A binder for this site has to cover exposed leucines and a phenylalanine on a helical surface while also accommodating the arginines, glutamates and small hydroxyl side chains among them. The target was a HEAT repeat domain-containing protein from Nitrospirales, possibly a single domain of it, and the binder was a nanobody.

Target sequence: MYIKTDPKNSEGSSRTLLFHQDPDIRLDAALQLGGDTNRIADQRLALEALTTALEDPCSTVQEAVLQSLMRMSVKNG

Starting nanobody: QVQLQESGGGLVQAGGSLRLSCAVSGISSSSDTMYWYRQAPGKQRELVAIIFFDDIIEYADSAKGRFTISRDNTKNTVYLQMDNLKPEDTAVYYCNALKNLRHYWGQGTQVTVSS

Computed backbone of the complex, before any changes:
């Protein structure tokens, strides 16, 4: 019930990683996307957001993105 | 080789419109995620619009309601229609494609919005 609009689900975190102006908030979003915290149906959108953010201007966000992509690759394999 | 070439930039007065084009070769724009970014002098590059491989579209808040991304599969071209332009939209606009986990960049097209 309360989770359907949670901005920390995969869809909300994907948009945060893509567009939020604060790199610390983008960092948290990147890490959350790599954690299998919620809906498996959102995992494809999370992958798209993470691969988009490989070009994030902040190096610590880039590192978190790479870490999360590696975690998702192990889960899918 | 993947190549992206932007065009359509220029000088326009505030309130005006421009349509940017990104001609794509070496990949199909219809099967890959395509992006528009912009970078104003002295600022970080920021994402403006995305059209995902499955045609889901997302915009930055600064662009929502004013900018429209689209693609024409027959011309392998991606567009950014920019309406109600503001001086803060002044930037170099870059097209980008994602293929095989690599981002490919165009050279950029300058958009200048005067008051």
């Amino acid at each position: 019930m309360y989770i359907k609009t949670d901005p920390k689900n995969s869809e909300g975190s994907s948009r945060t990683l893509l567009f939020h102006q604060d790199p610390d908030i983008r960092l948290d979003a990147a890490l959350q996307l790599g954690g299998d915290t919620n809906r498996i149906a959102d995992q494809r959108l999370a992958l798209e957001a993470l691969t988009t953010a490989l070009e994030d201007p902040c190096s610590t966000v880039q590192e978190a993105v790479l870490q999360s992509l590696m975690r998702m690759s192990v889960k899918n394999g | 080789q993947v190549q992206l070439q932007e065009s359509g930039g220029g000088l326009v007065q505030a309130g005006g419109s421009l349509r940017l084009s990104c001609a794509v070769s070496g990949i199909s724009s219809s099967s890959d995620t395509m992006y528009w970014y912009r970078q104003a002098p002295g600022k970080q590059r920021e994402l403006v619009a995305i059209i995902f491989f499955d045609d889901i579209i997302e915009y930055a808040d600064s662009a929502k309601g004013r900018f429209t991304i689209s693609r024409d599969n027959t011309k392998n071209t991606v567009y950014l229609q920019m309406d109600n332009l503001k001086p803060e939209d002044t930037a170099v606009y870059y097209c980008n494609a994602l293929k095989n986990l690599r981002h490919y960049w165009g050279q950029g097209t300058q958009v200048t919005v005067s008051s």

All structures were computed, and every statement about binding rests on a prediction for the interface, not on a measurement. Residues are numbered sequentially along each chain, not by an antibody scheme.

In the starting model, the nanobody's Leu47, Ile50, Glu58 and Ala60 gathered around target Phe19, while its Glu58, Tyr59 and Asp61 engaged target Arg15. On the site's other helical stretch, CDR1 and CDR2 met target Glu48, and CDR3 reached target Thr51 and Thr52.

## Variant 1: F53N

The CDR2 swap F53N left predicted binding about where it was in the starting design. Phe53 had rested against target Arg44 and Glu48, whereas the smaller asparagine only grazed them, and binder Thr33 lost its hydrogen bond to Glu48. The contacts did not explain why these losses cost so little. The swap was not kept.

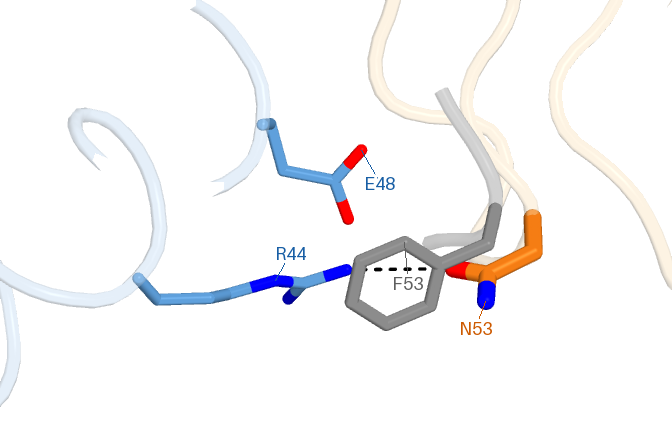
F53N beside target Arg44 and Glu48, with the old side chain in gray, the new one in orange and target residues in blue. Each close-up shows one of several predicted models, with close polar atoms joined by dashes; the text counts only contacts that most of the models share.

## Variant 2: E58Q

With E58Q, also in CDR2, predicted affinity increased. Glu58 had formed a salt bridge with target Arg15 and touched Phe19. Glutamine gave up both interactions but lay along Arg15 and hydrogen-bonded to the target's Ser14 and Glu11 backbone. An amide can donate hydrogen bonds where a carboxylate cannot, which may have outweighed the lost charge pair. This became the best design so far.

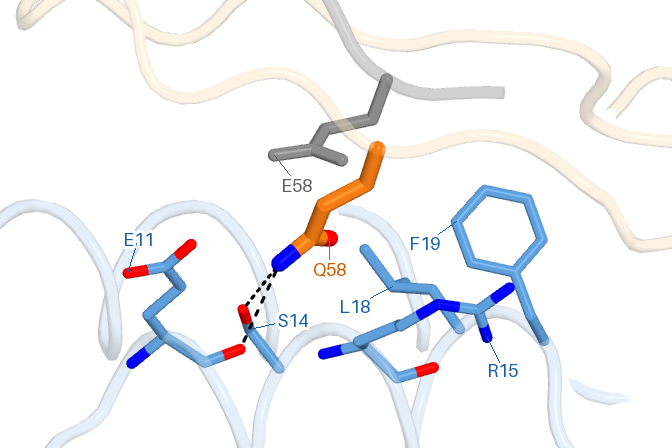
E58Q with target Glu11, Ser14, Arg15, Leu18 and Phe19.

## Variant 3: F52W

F52W in CDR2 came out far ahead in the prediction. Phenylalanine had contacted only Leu45 of the target, while tryptophan also reached Leu18, Glu48 and Ala49. The larger indole thus spanned both helical stretches, probably burying nonpolar surface that the single ring had left open. The swap was carried forward with E58Q.

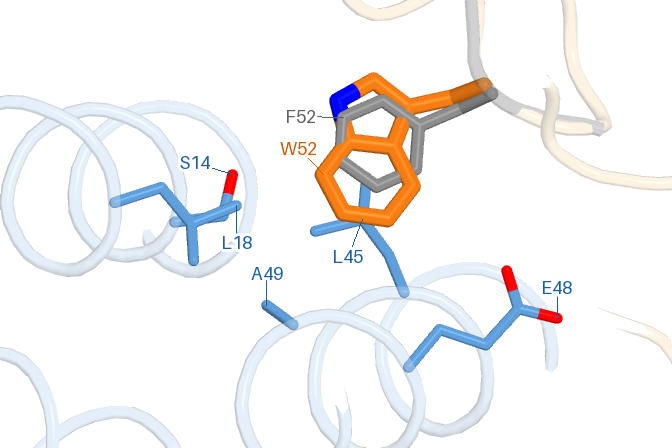
F52W among target Ser14, Leu18, Leu45, Glu48 and Ala49.

## Variant 4: I50V/F53L

The CDR2 pair I50V/F53L was predicted to weaken binding greatly. In the best design so far, Ile50 touched target Phe19, and Phe53 now met target Leu45 as well as Arg44 and Glu48. With both side chains trimmed, the nanobody could not be placed reliably, so there were no new contacts to interpret. This variant alone could not assign blame, and both swaps were dropped.

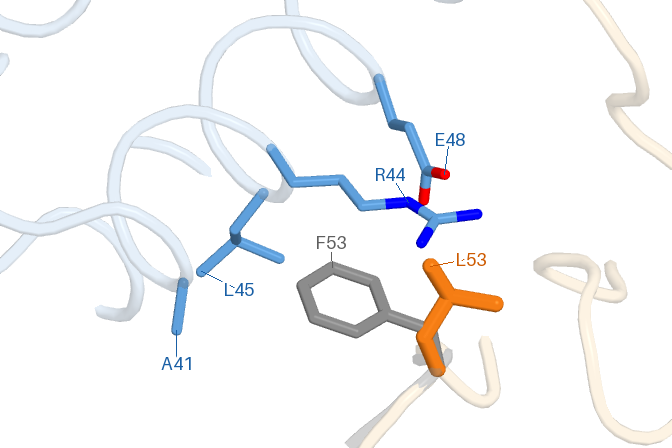
The F53L swap with target Ala41, Arg44, Leu45 and Glu48.

## Variant 5: S31G

S31G in CDR1 made no appreciable difference to predicted binding. The residue hydrogen-bonded to target Arg44 through its backbone, and glycine did the same, which suggested that the serine hydroxyl was dispensable. Ser31 stayed.

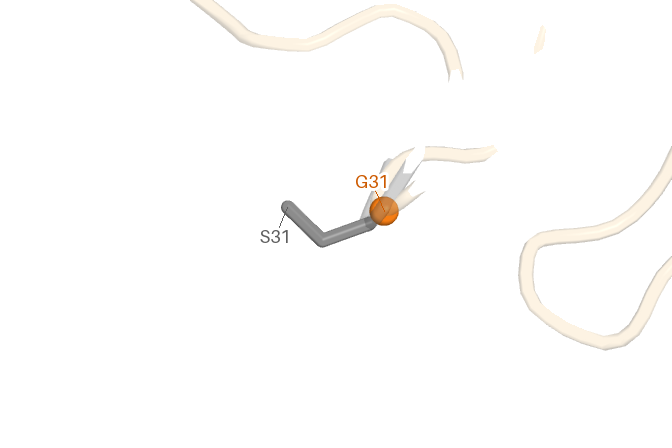
S31G, with no target residue near enough to be drawn.

## Variant 6: T33S

After T33S in CDR1, predicted affinity was essentially unchanged. Serine offered a hydroxyl just as threonine had, preserving the hydrogen bond to target Glu48. The extra methyl group seemed to add little, but with no gain from removing it, Thr33 was retained.

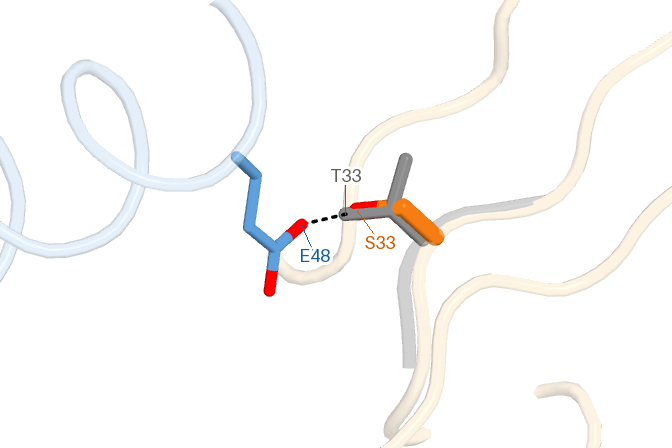
T33S next to target Glu48.

## Variant 7: D54N/R102I

Predicted binding was stronger with D54N/R102I. Neither Asp54 in CDR2 nor Arg102 in CDR3 had made lasting contact with the target. Afterwards, Asn54 merely brushed target Leu45, and Ile102 still had no consistent partner. Each swap removed a charge, but the contacts did not account for the gain, and neither swap was tested alone. Both joined E58Q and F52W in the best design so far.

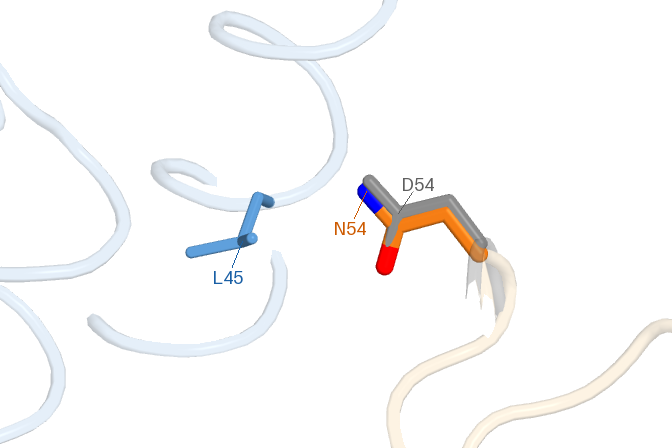
The D54N swap near target Leu45.

## Variant 8: W52Y/I56G

W52Y/I56G, both in CDR2, came out behind in the prediction. Trp52 had by now been lying against target Ser14, Leu18, Leu45, Glu48 and Ala49, and tyrosine kept only Leu45. Glycine lost the contact that Ile56 had made with target Glu11.

Elsewhere, binder Tyr35 and Leu101 no longer pressed against target Thr52 and Thr51, respectively, and binder Gln58 lost its hydrogen bond to target Ser14. The interface appeared to loosen broadly, though the share of each swap was unclear. Neither was kept.

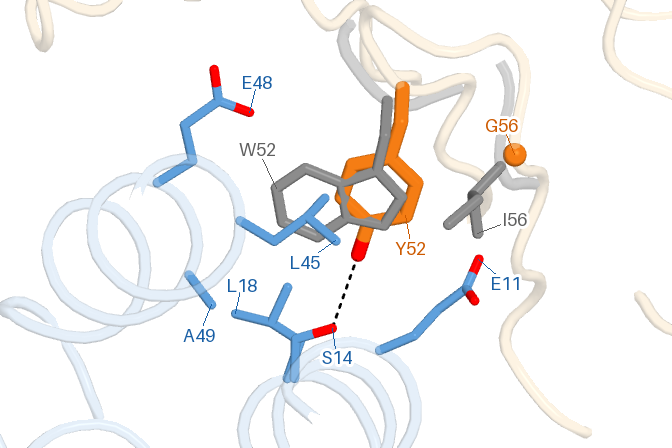
W52Y/I56G with target Glu11, Ser14, Leu18, Leu45, Glu48 and Ala49.

## Variant 9: D32T

The CDR1 swap D32T finished level with the best design so far in the prediction. Aspartate and threonine both only skimmed target Arg44, so removing the negative charge apparently broke no useful pairing. Asp32 remained.

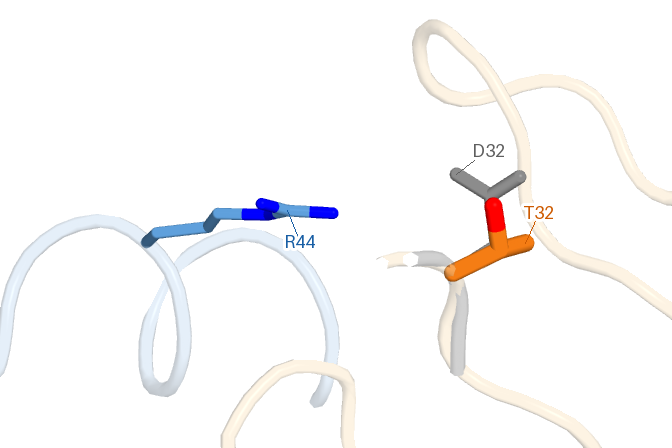
D32T near target Arg44.

## Variant 10: W52Y/L101P

With W52Y/L101P, predicted affinity decreased sharply. Tyr52 hydrogen-bonded to target Ser14 and still touched Leu45, but lacked tryptophan's reach to Leu18, Glu48 and Ala49. In CDR3, Leu101 had leaned on the target's Leu47 and Thr51, whereas proline scarcely reached Thr51. Nonpolar contact thinned in two places, and proline may also have constrained the loop. The effects could not be separated, and the pair was discarded.

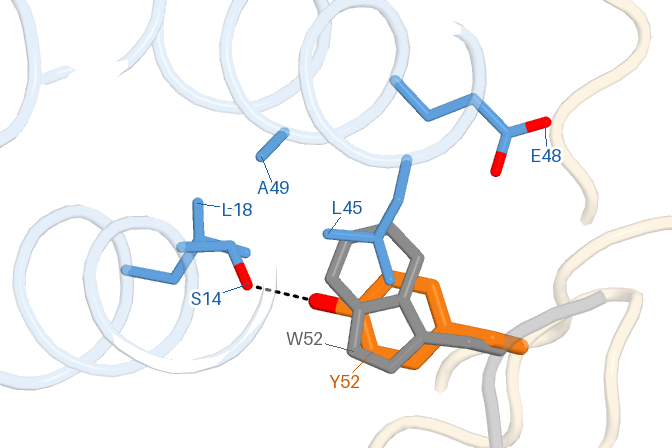
The W52Y swap among target Ser14, Leu18, Leu45, Glu48 and Ala49.

## Variant 11: S31G

S31G, now made in the design carrying D54N/R102I, left predicted binding much the same. As before, the backbone hydrogen bond to target Arg44 survived the loss of the side chain. The swap was not adopted.

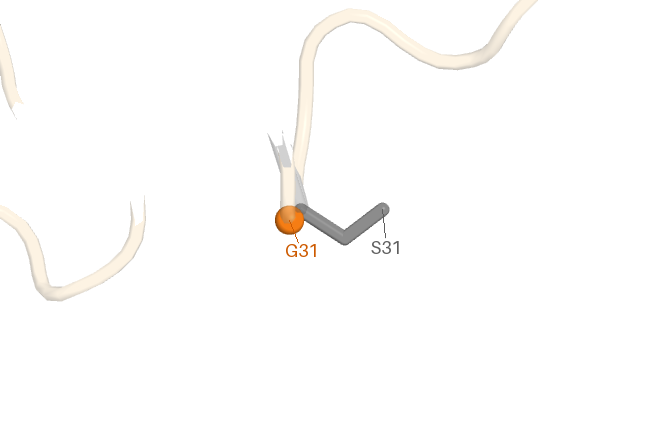
S31G, with no target residue close enough to appear.

## Variant 12: W52K

W52K was predicted to weaken binding. Lysine made a hydrogen bond to target Ser14 but reproduced none of the indole's broad packing. Binder Gln58 lost its own bond to Ser14, and binder Leu101 came away from target Thr51. As a single swap, this pointed directly to the value of Trp52, whose wide, flat face a flexible charged chain probably could not replace. Tryptophan stayed.

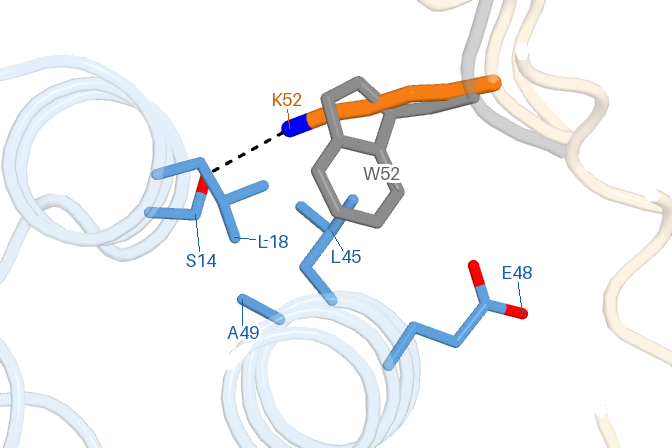
W52K with target Ser14, Leu18, Leu45, Glu48 and Ala49.

## Variant 13: I56V

Predicted affinity held steady with I56V in CDR2. Valine, one carbon smaller, sat against target Glu11 as isoleucine had, so either branched side chain seemed sufficient here. The design kept Ile56.

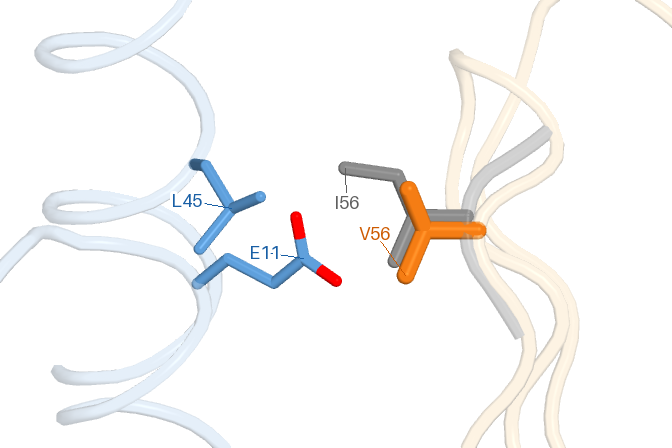
I56V with target Glu11 and Leu45.

## Variant 14: F53R

F53R came out far behind in the prediction. Phe53 had covered target Arg44, Leu45 and Glu48. Arginine stayed against Glu48 and formed a salt bridge with it, but lost Leu45 and brought its positive charge close to Arg44. The backbone bond from binder Ser31 to Arg44 also disappeared. Repulsion and lost packing probably outweighed the new charge pair, and the swap was rejected.

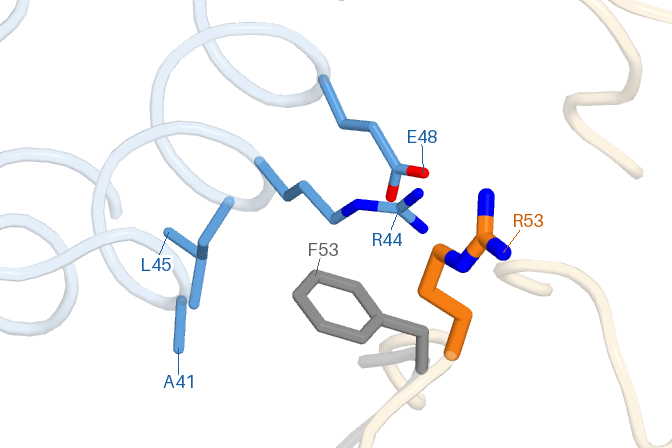
F53R among target Ala41, Arg44, Leu45 and Glu48.

## Variant 15: I50T

I50T had no clear effect on predicted binding. Isoleucine had sat against target Phe19, which the smaller, more polar threonine hardly reached. Meanwhile, binder Leu101 gained contact with target Glu48. That gain may have offset the loss, or position 50 may simply have contributed little. Ile50 was retained.

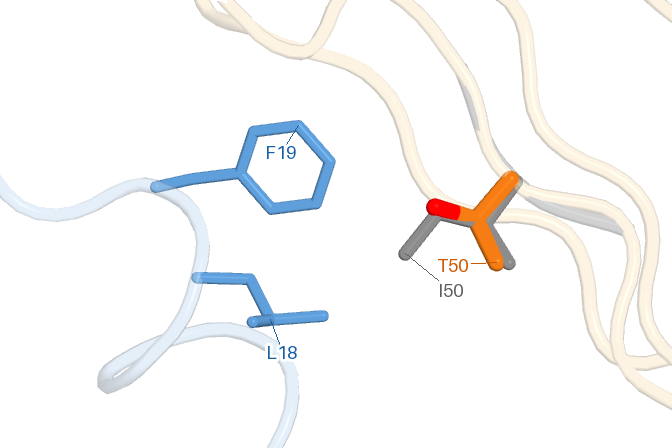
I50T beside target Leu18 and Phe19.

## Variant 16: D32I

With D32I, the design came out neither ahead nor behind in the prediction. Isoleucine made only glancing contact with target Arg44, as aspartate had, and presumably found little surface to bury at this edge. It was not carried forward.

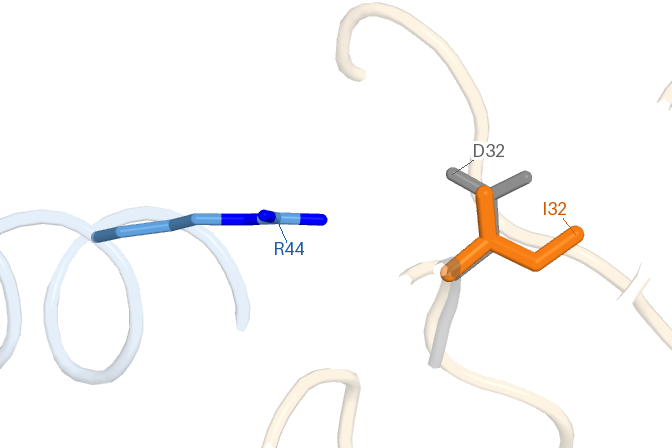
D32I near target Arg44.

## Variant 17: D32E

D32E left predicted affinity about the same. The longer glutamate turned a marginal contact with target Arg44 into a salt bridge. Such pairs often yield little at the rim of an interface, where water competes for both charges, and that may have applied here. Asp32 stayed.

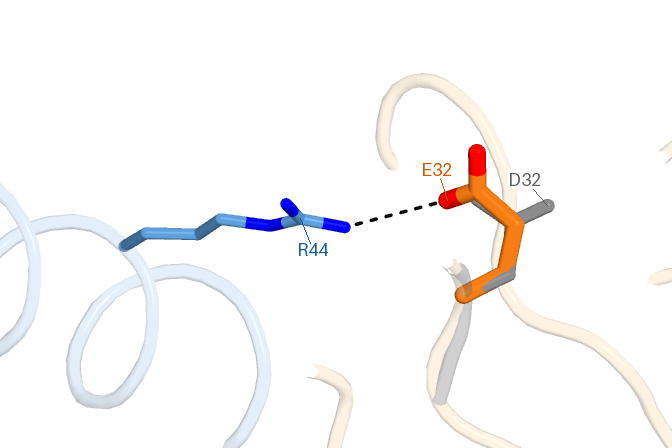
D32E with target Arg44.

## Variant 18: F53L

With F53L alone, predicted binding was much weaker. Leucine kept contact with target Arg44 but not Leu45 or Glu48, and binder Ser31 lost its backbone bond to Arg44. Nonpolar character was apparently not enough without the ring's shape, and this swap could have accounted for much of the drop with I50V/F53L.

Asparagine had been tolerated here, but in the starting design, where Phe53 did not yet lie against Leu45. The ring may have become important only as the surrounding interface changed. Phe53 was kept.

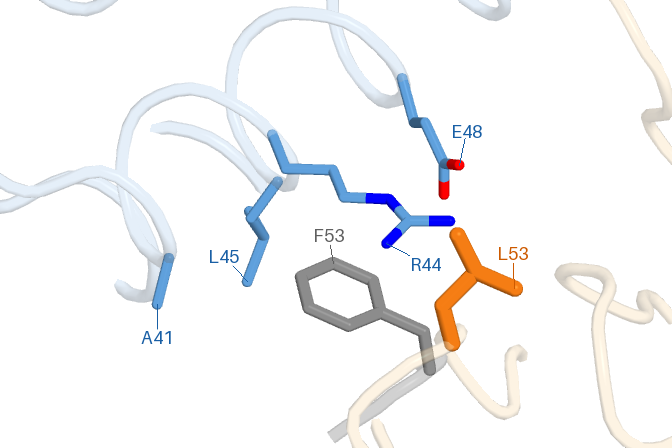
F53L with target Ala41, Arg44, Leu45 and Glu48.

## Variant 19: Q58L

Q58L was predicted to weaken binding substantially. Leucine lay against target Arg15 and Phe19, but its side chain could not make glutamine's hydrogen bonds to Ser14 and the Glu11 backbone. Glutamate had also lacked those bonds and fared worse than glutamine, which suggested that they were the main asset of this position. Gln58 remained.

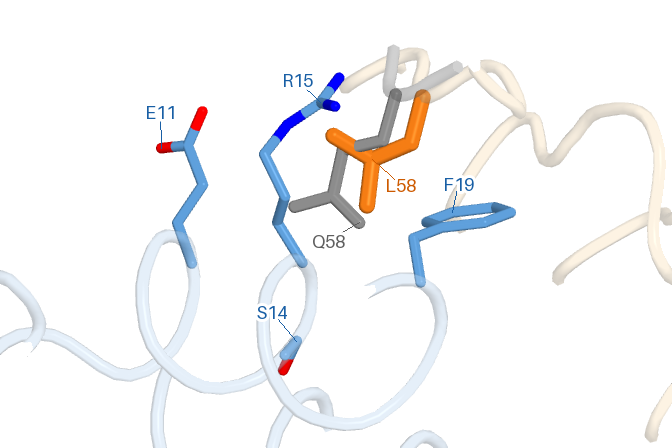
Q58L among target Glu11, Ser14, Arg15 and Phe19.

## The resulting design and what the target favored

The best design overall was variant 7, carrying F52W/D54N/E58Q/R102I. Its predicted binding was far stronger than that of the starting nanobody, and its interface was modelled with confidence.

Its sequence: QVQLQESGGGLVQAGGSLRLSCAVSGISSSSDTMYWYRQAPGKQRELVAIIWFNDIIQYADSAKGRFTISRDNTKNTVYLQMDNLKPEDTAVYYCNALKNLIHYWGQGTQVTVSS

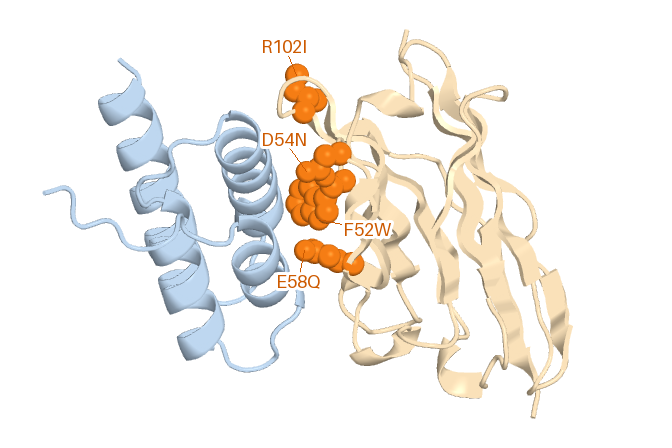
The whole final complex, with the target in pale blue, the binder in pale orange and side chains that differ from the start as orange spheres.

The predictions favored an interface built on three binder positions in CDR2: a tryptophan at 52 spanning target Leu18 and Leu45, a phenylalanine at 53 covering target Arg44, Leu45 and Glu48, and a glutamine at 58 hydrogen-bonding to target Ser14 and the Glu11 backbone. They also favored Asn54 and Ile102 as a pair, for reasons the contacts did not reveal.

Around that core, either threonine or serine at binder position 33 served target Glu48, and positions 31, 32, 50 and 56 tolerated the single swaps tried. Other contacts persisted but went untested: binder Tyr35 and His103 with target Thr52, binder Leu47 and Ala60 with target Phe19, and salt bridges from binder Arg45 and Asp61 to target Glu55 and Arg15, respectively.

With the core in place, the predictions argued against lysine at 52, leucine or arginine at 53, and leucine at 58. Tyrosine at 52, glycine at 56 and proline at 101 were suspect too, though seen only in double swaps. New salt bridges brought no predicted gain, and the modelled site responded best to broad aromatic contact and a well-placed neutral amide.